Client: The target is a LuxR family transcriptional regulator from Rhodospirillales, possibly a single domain of it: MHQNAAVAASPSGPVAPPPPPRLTPRERQCLSLLGQGLLNKAIAHELGIARVTVDVHIASARRRLGARTREQALVKALRLDLIEVP

The starting binder is a nanobody, numbered sequentially along its chain: QVQLQESGGGLVQPGGSLRLSCAASGSISSNAVRGWYRQAPGKQRELVAAIRSTGLTVYADSVKGRFTISRDNAKNTVYLQMNSLKPEDTAVYYCTAGEVRTLKSYWGQGTQVTVSS

Folding the sequences together gives this model.
């Protein structure tokens, strides 16, 4: 087992551009289902998780995207290619 | 069997403050989401605030800046500090715990909050 020589990259040099917004896998799943027309209760059933957990995922996605509404979050996620709606 | 018990509700004047508590008994997953919903007469139940095991919090837009959710893991209790209360905040407040990997969720019986002059 190795004390690895690998060193975590340090941020150095010129200022990098800000990273694009990131969504967790669950946030993406919730927004995709929202785009398919499911209400949060139906999303919870589809994913097999509690409704409060879905509500938190959508609220977190809104914050990460700077969106004021669930619908704005969906539009932004689609425009940024962060999700697909089949 | 998991039980959630709310306390701290009551009647308060506009601009006042209340602190709700939700004590849990029984076995709840340590990674469960804890939160508060409210339901005003004739309205659908809505999320007010929630907190994840990581400490991440979310709030309804209507309560941001006025309400703060927190928790004390040693007491298995979550709190909702409600400041600058408005008549629109009048509702029955329910605490909830939701499992993150199953459909299991738990609900308290609710506590009435009334904001009236």
């Amino acid at each position: 087992m190795h004390q690895n020589a690998a060193v975590a990259a340090s941020p150095s040099g010129p200022v990098a551009p800000p990273p694009p917004p990131r969504l967790t896998p669950r946030e993406r799943q919730c927004l995709s289902l929202l785009g398919q027309g499911l209400l949060n209760k139906a999303i919870a059933h589809e994913l097999g998780i509690a409704r409060v957990t879905v509500d938190v995922h959508i609220a977190s996605a809104r914050r990460r995207l700077g969106a004021r509404t669930r619908e704005q979050a969906l539009v932004k996620a689609l425009r940024l290619d962060l999700i697909e709606v089949p | 069997q998991v039980q959630l018990q709310e306390s701290g509700g009551g009647l308060v004047q506009p601009g006042g403050s209340l602190r709700l508590s939700c004590a849990a008994s029984g076995s709840i997953s340590s990674n469960a989401v804890r939160g508060w919903y409210r339901q005003a007469p004739g309205k659908q139940r809505e999320l007010v605030a929630a907190i994840r095991s990581t400490g991440l919090t979310v709030y309804a837009d209507s309560v941001k800046g006025r309400f703060t959710i927190s928790r004390d893991n040693a007491k298995n209790t979550v709190y909702l500090q409600m400041n600058s209360l408005k008549p629109e905040d009048t509702a029955v407040y329910y605490c909830t715990a939701g499992e993150v990997r199953t459909l299991k969720s738990y609900w308290g019986q609710g506590t009435q909050v009334t904001v009236s002059s």

Where do they meet?

Consultant: The site spans the target's helical residues V52, T53, D55, V56, H57, A59, S60, R62 and R63, and its loop residues G48, I49, A50 and R68. The binder uses its CDR loops and its framework, where Y37 hydrogen-bonds to target D55 and D61 forms a salt bridge with target R62. All structures and binding changes here are computed, with none confirmed by measurement.

Client: What does V58P in CDR2 do?

Consultant: It is expected to hurt badly. Valine rests against target V56 and A59, while the proline variant has no reliable placement. Proline may distort the supporting backbone.

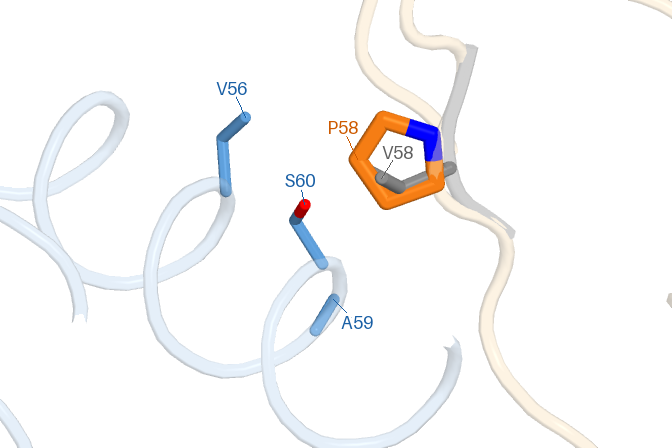
V58P overlaid on the parent's pose near target V56, A59 and S60, with the old side chain gray, the new orange and the target blue. Each close-up shows one of several predicted models, with close polar atoms joined by dashes; the text counts only contacts that most of the models share.

Client: And E99Q in CDR3?

Consultant: It ranks lower. The parent's E99 hydrogen-bonds through its backbone to target T53. Glutamine could do likewise, yet the pose becomes uncertain, so the charge may matter.

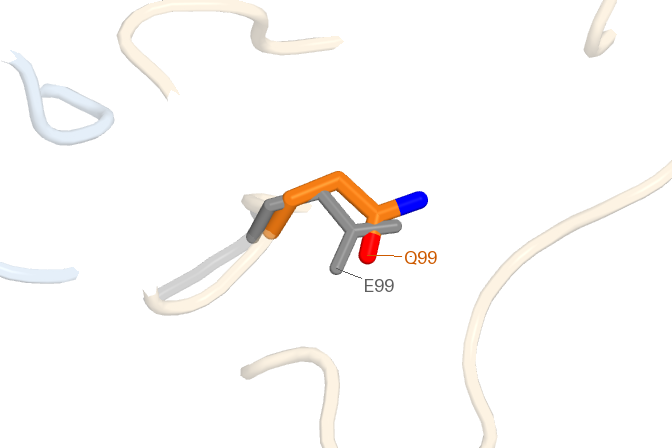
E99Q, with no target residue close enough to draw.

Client: What about R52Y in CDR2?

Consultant: That is predicted to bind much more weakly. Arginine lies against target V56, and with tyrosine no dependable complex emerges. A rigid ring may fit poorly where a flexible chain sits.

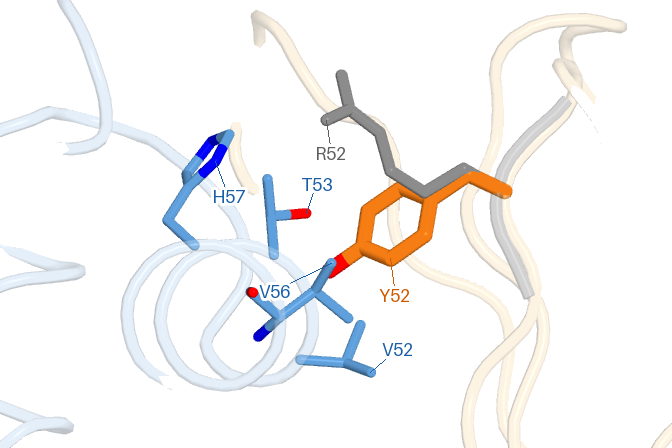
R52Y overlaid on the parent's pose near target V52, T53, V56 and H57.

Client: Suppose E99F and S105A go into CDR3 together.

Consultant: The modelled interface deteriorates sharply. The parent's bond to target T53 and S105's light touch on target A50 give way to an unresolved pose. Neither edit can be blamed alone.

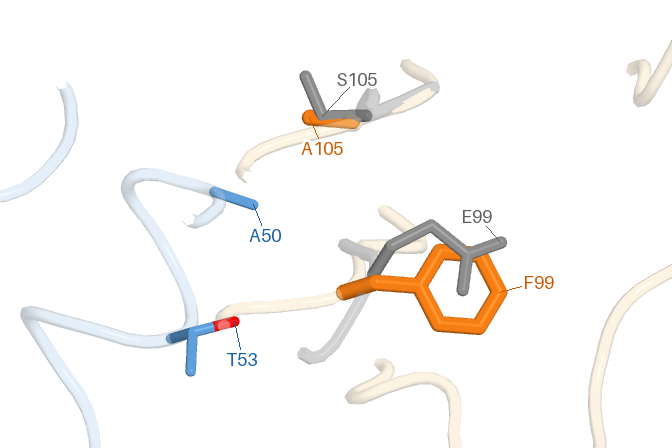
E99F and S105A overlaid on the parent's pose near target A50 and T53.

Client: How does E99Y fare?

Consultant: It is expected to hurt. Tyrosine removes the charge and adds bulk, and the arrangement that holds this backbone against target T53 is no longer clear.

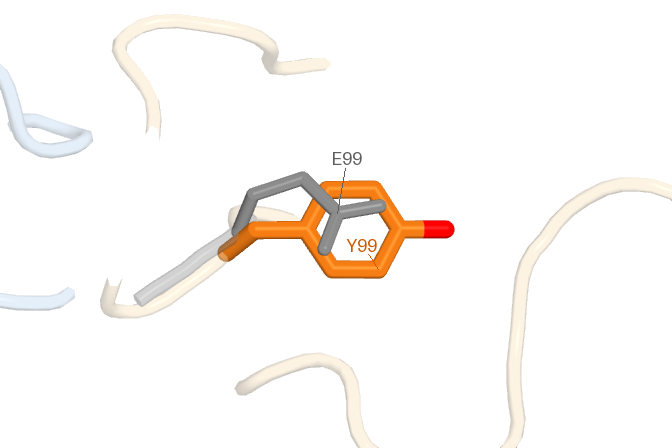
E99Y, with no target residue within drawing range.

Client: And G98F in CDR3?

Consultant: It ranks far lower. Glycine skims target A50, V52 and T53, whereas the phenylalanine variant finds no convincing fit. There is probably too little room for a ring.

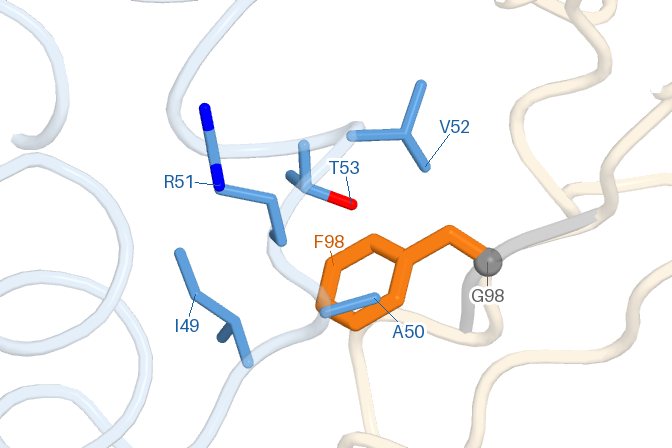
G98F overlaid on the parent's pose near target residues I49 to T53.

Client: What about L56Q in CDR2 with V100D in CDR3?

Consultant: The ranking is essentially unchanged, so the parent stays. Leucine grazes target R63, and glutamine also reaches S60 and R64. Valine grazes target I49 and T53, and aspartate adds R26 and H57. All these contacts are faint, which may explain the indifference.

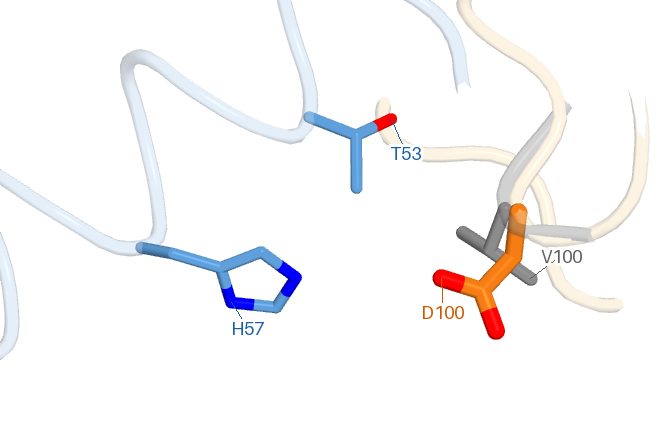
V100D beside target T53 and H57.

Client: What happens with T102A in CDR3?

Consultant: Predicted binding is much weaker. T102 shares a backbone-to-backbone hydrogen bond with target A50, and alanine leaves the pose in doubt. Threonine's side chain may help shape the loop for that bond.

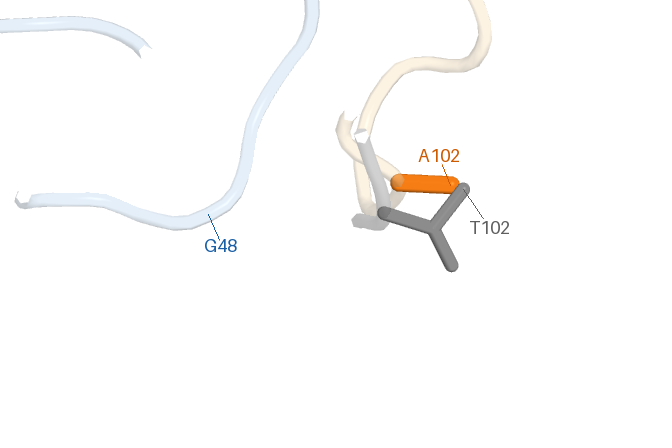
T102A beside target G48.

Client: And the binder's A50N with L56M, both in CDR2?

Consultant: The pair is expected to hurt greatly. Light contacts from alanine to target V52 and V56, and from leucine to target R63, give way to an unreliable pose. Polar asparagine may suit those valines poorly, but the edits are not separated.

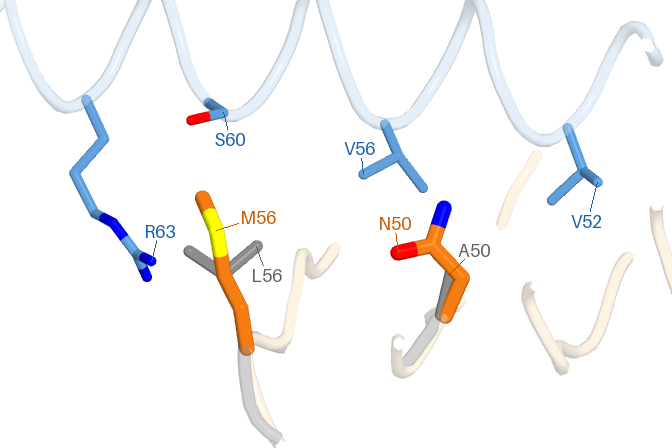
A50N and L56M overlaid on the parent's pose near target V52, V56, S60 and R63.

Client: How about E99I?

Consultant: It ranks far lower, with no trustworthy pose to retain the bond to target T53. Every replacement so far removes the negative charge, though the contacts don't show why that would matter.

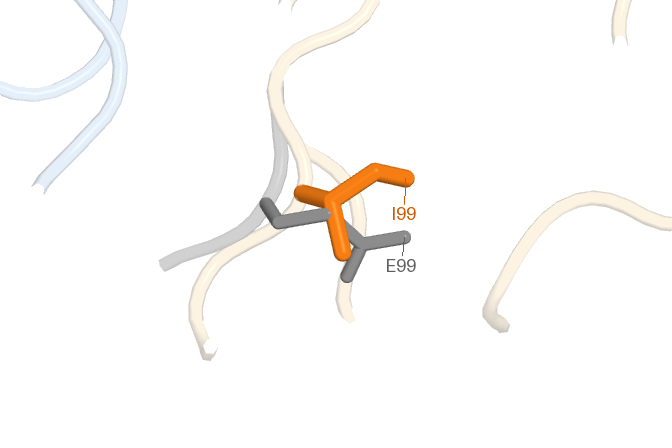
E99I, with no target residue near enough to show.

Client: What do V58I and G98L do together?

Consultant: The modelled interface deteriorates severely, and the binder's position becomes uncertain. Both add bulk, one beside target V56 and A59, the other beside target A50, V52 and T53. Either could cause crowding.

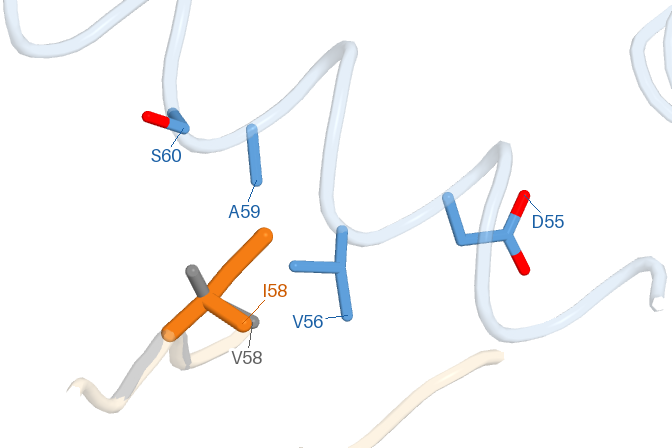
V58I overlaid on the parent's pose near target D55, V56, A59 and S60.

Client: And L103P in CDR3?

Consultant: It is predicted to bind more tightly and becomes the parent. Leucine contacts target G48 and I49, while proline keeps only G48. With less contact, the gain may come from proline stiffening the loop in a suitable shape.

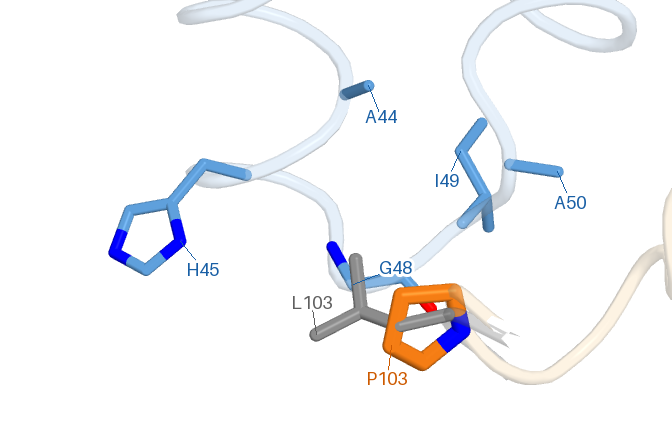
L103P near target A44, H45, G48, I49 and A50.

Client: What does T102F do?

Consultant: It ranks lower. Phenylalanine only brushes target G48, I49 and A50. The backbone bond to target A50 passes from position 102 to binder E99, and binder Y37 loses its packing against target D55. The loop apparently rearranges without threonine.

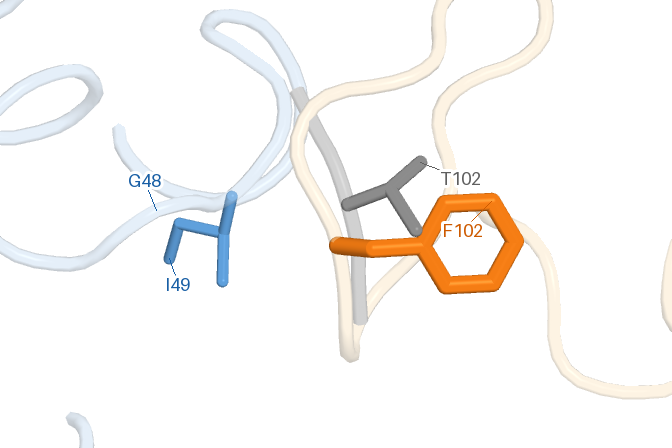
T102F beside target G48 and I49.

Client: And G98S?

Consultant: The modelled interface improves, and the edit is carried forward. Where glycine makes only glancing contact, serine nestles against target V52 and hydrogen-bonds to T53. A small hydroxyl seems to fit where bulk does not.

The neighbors shift too. Binder V33 moves from target V52 to V56, binder A50 gains target V56, and binder W107 gains target V52. Binder V58 loses its packing with target V56, as does binder T96 with target V52.

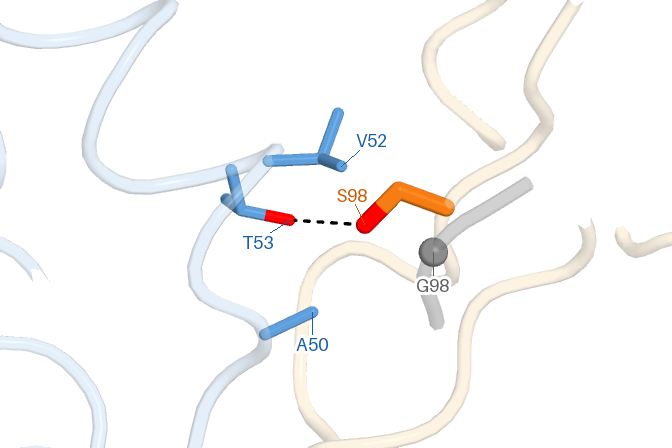
G98S beside target A50, V52 and T53.

Client: How does V58P fare on this parent?

Consultant: It is again expected to hurt badly. Valine now sits against target A59 and S60, but proline still yields no settled pose, consistent with a backbone problem.

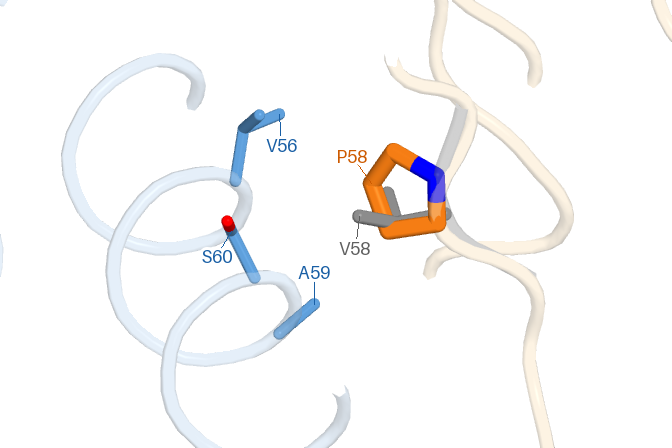
V58P overlaid on the parent's pose near target V56, A59 and S60.

Client: What about L56M with T96V in CDR3?

Consultant: This step ranks higher and gives the new parent. Methionine lies against target S60 where leucine meets R63, and binder T57 gains a backbone hydrogen bond to target R63. Valine turns threonine's faint contact with target V52 into close packing, plausibly because a methyl replaces the hydroxyl. The credit cannot be divided, but L56M is evidently tolerable here.

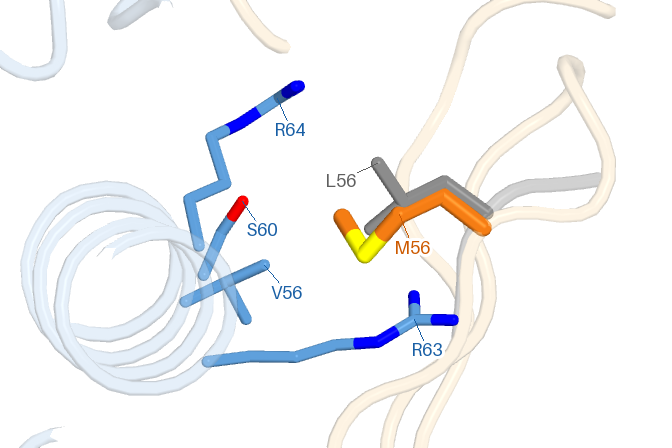
L56M near target V56, S60, R63 and R64.

Client: And P103V?

Consultant: It is predicted to bind much more weakly. Valine keeps target G48 and regains I49, the same contacts leucine makes. That suggests proline's backbone constraint matters more than reaching target I49.

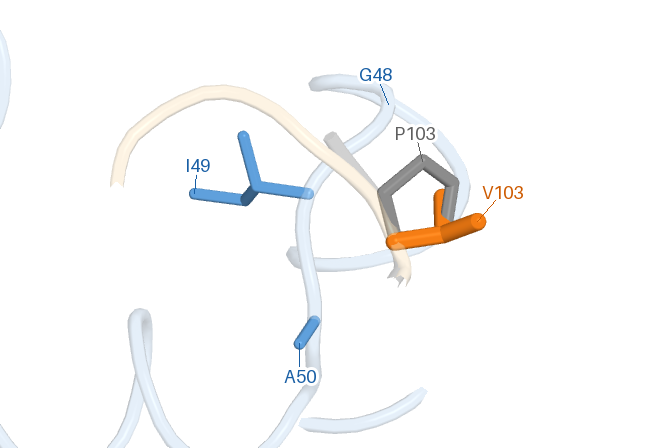
P103V beside target G48, I49 and A50.

Client: What does R52N do?

Consultant: The modelled interface deteriorates greatly. In this parent, arginine only skirts target V56 and H57, and the shorter asparagine makes no lasting contact. Such light contacts don't explain the size of the loss, though arginine's reach or charge may contribute.

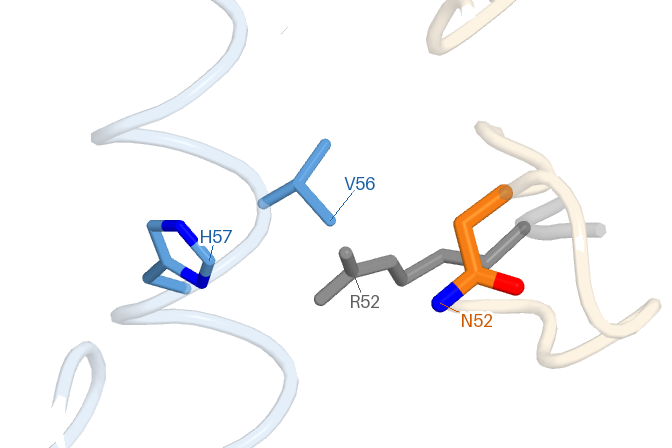
R52N near target V56 and H57.

Client: Which design comes out best overall?

Consultant: The one carrying L56M, T96V, G98S and L103P, which ranks far above the start and has a confidently predicted interface: QVQLQESGGGLVQPGGSLRLSCAASGSISSNAVRGWYRQAPGKQRELVAAIRSTGMTVYADSVKGRFTISRDNAKNTVYLQMNSLKPEDTAVYYCVASEVRTPKSYWGQGTQVTVSS

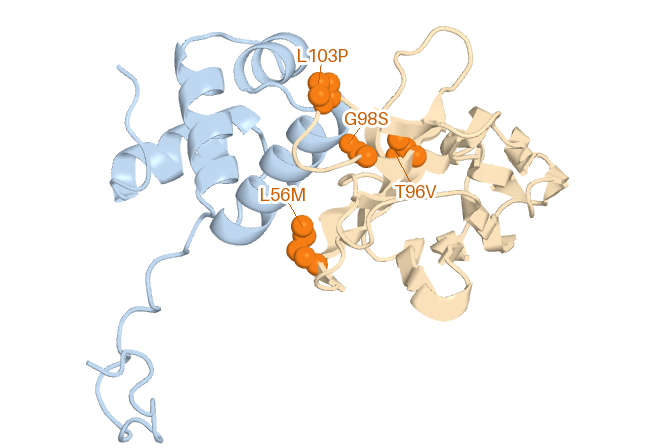
The final complex, with the target pale blue, the binder pale orange and the side chains that differ from the start as orange spheres.

Client: So what does this target want from a binder?

Consultant: The predictions favor close, mostly nonpolar cover for its two valines. Binder Y37, V96, S98 and W107 surround target V52, while binder V33, L47 and A50 meet target V56. Beside them, binder M56 and V58 cover target S60, with V58 also on A59.

Polar contacts frame that patch. Binder Y37 bonds to target D55, D61 to target R62, and S98 to target T53. The backbones of binder T57, E99 and T102 bond to target R63, T53 and A50, respectively.

On the binder, the predictions favor a small hydroxyl at 98 and proline at 103, while keeping arginine at 52, valine at 58, glutamate at 99 and threonine at 102. They disfavor bulk at 98, proline at 58, and assuming that a side chain is free to change because its contacts are light or run through the backbone.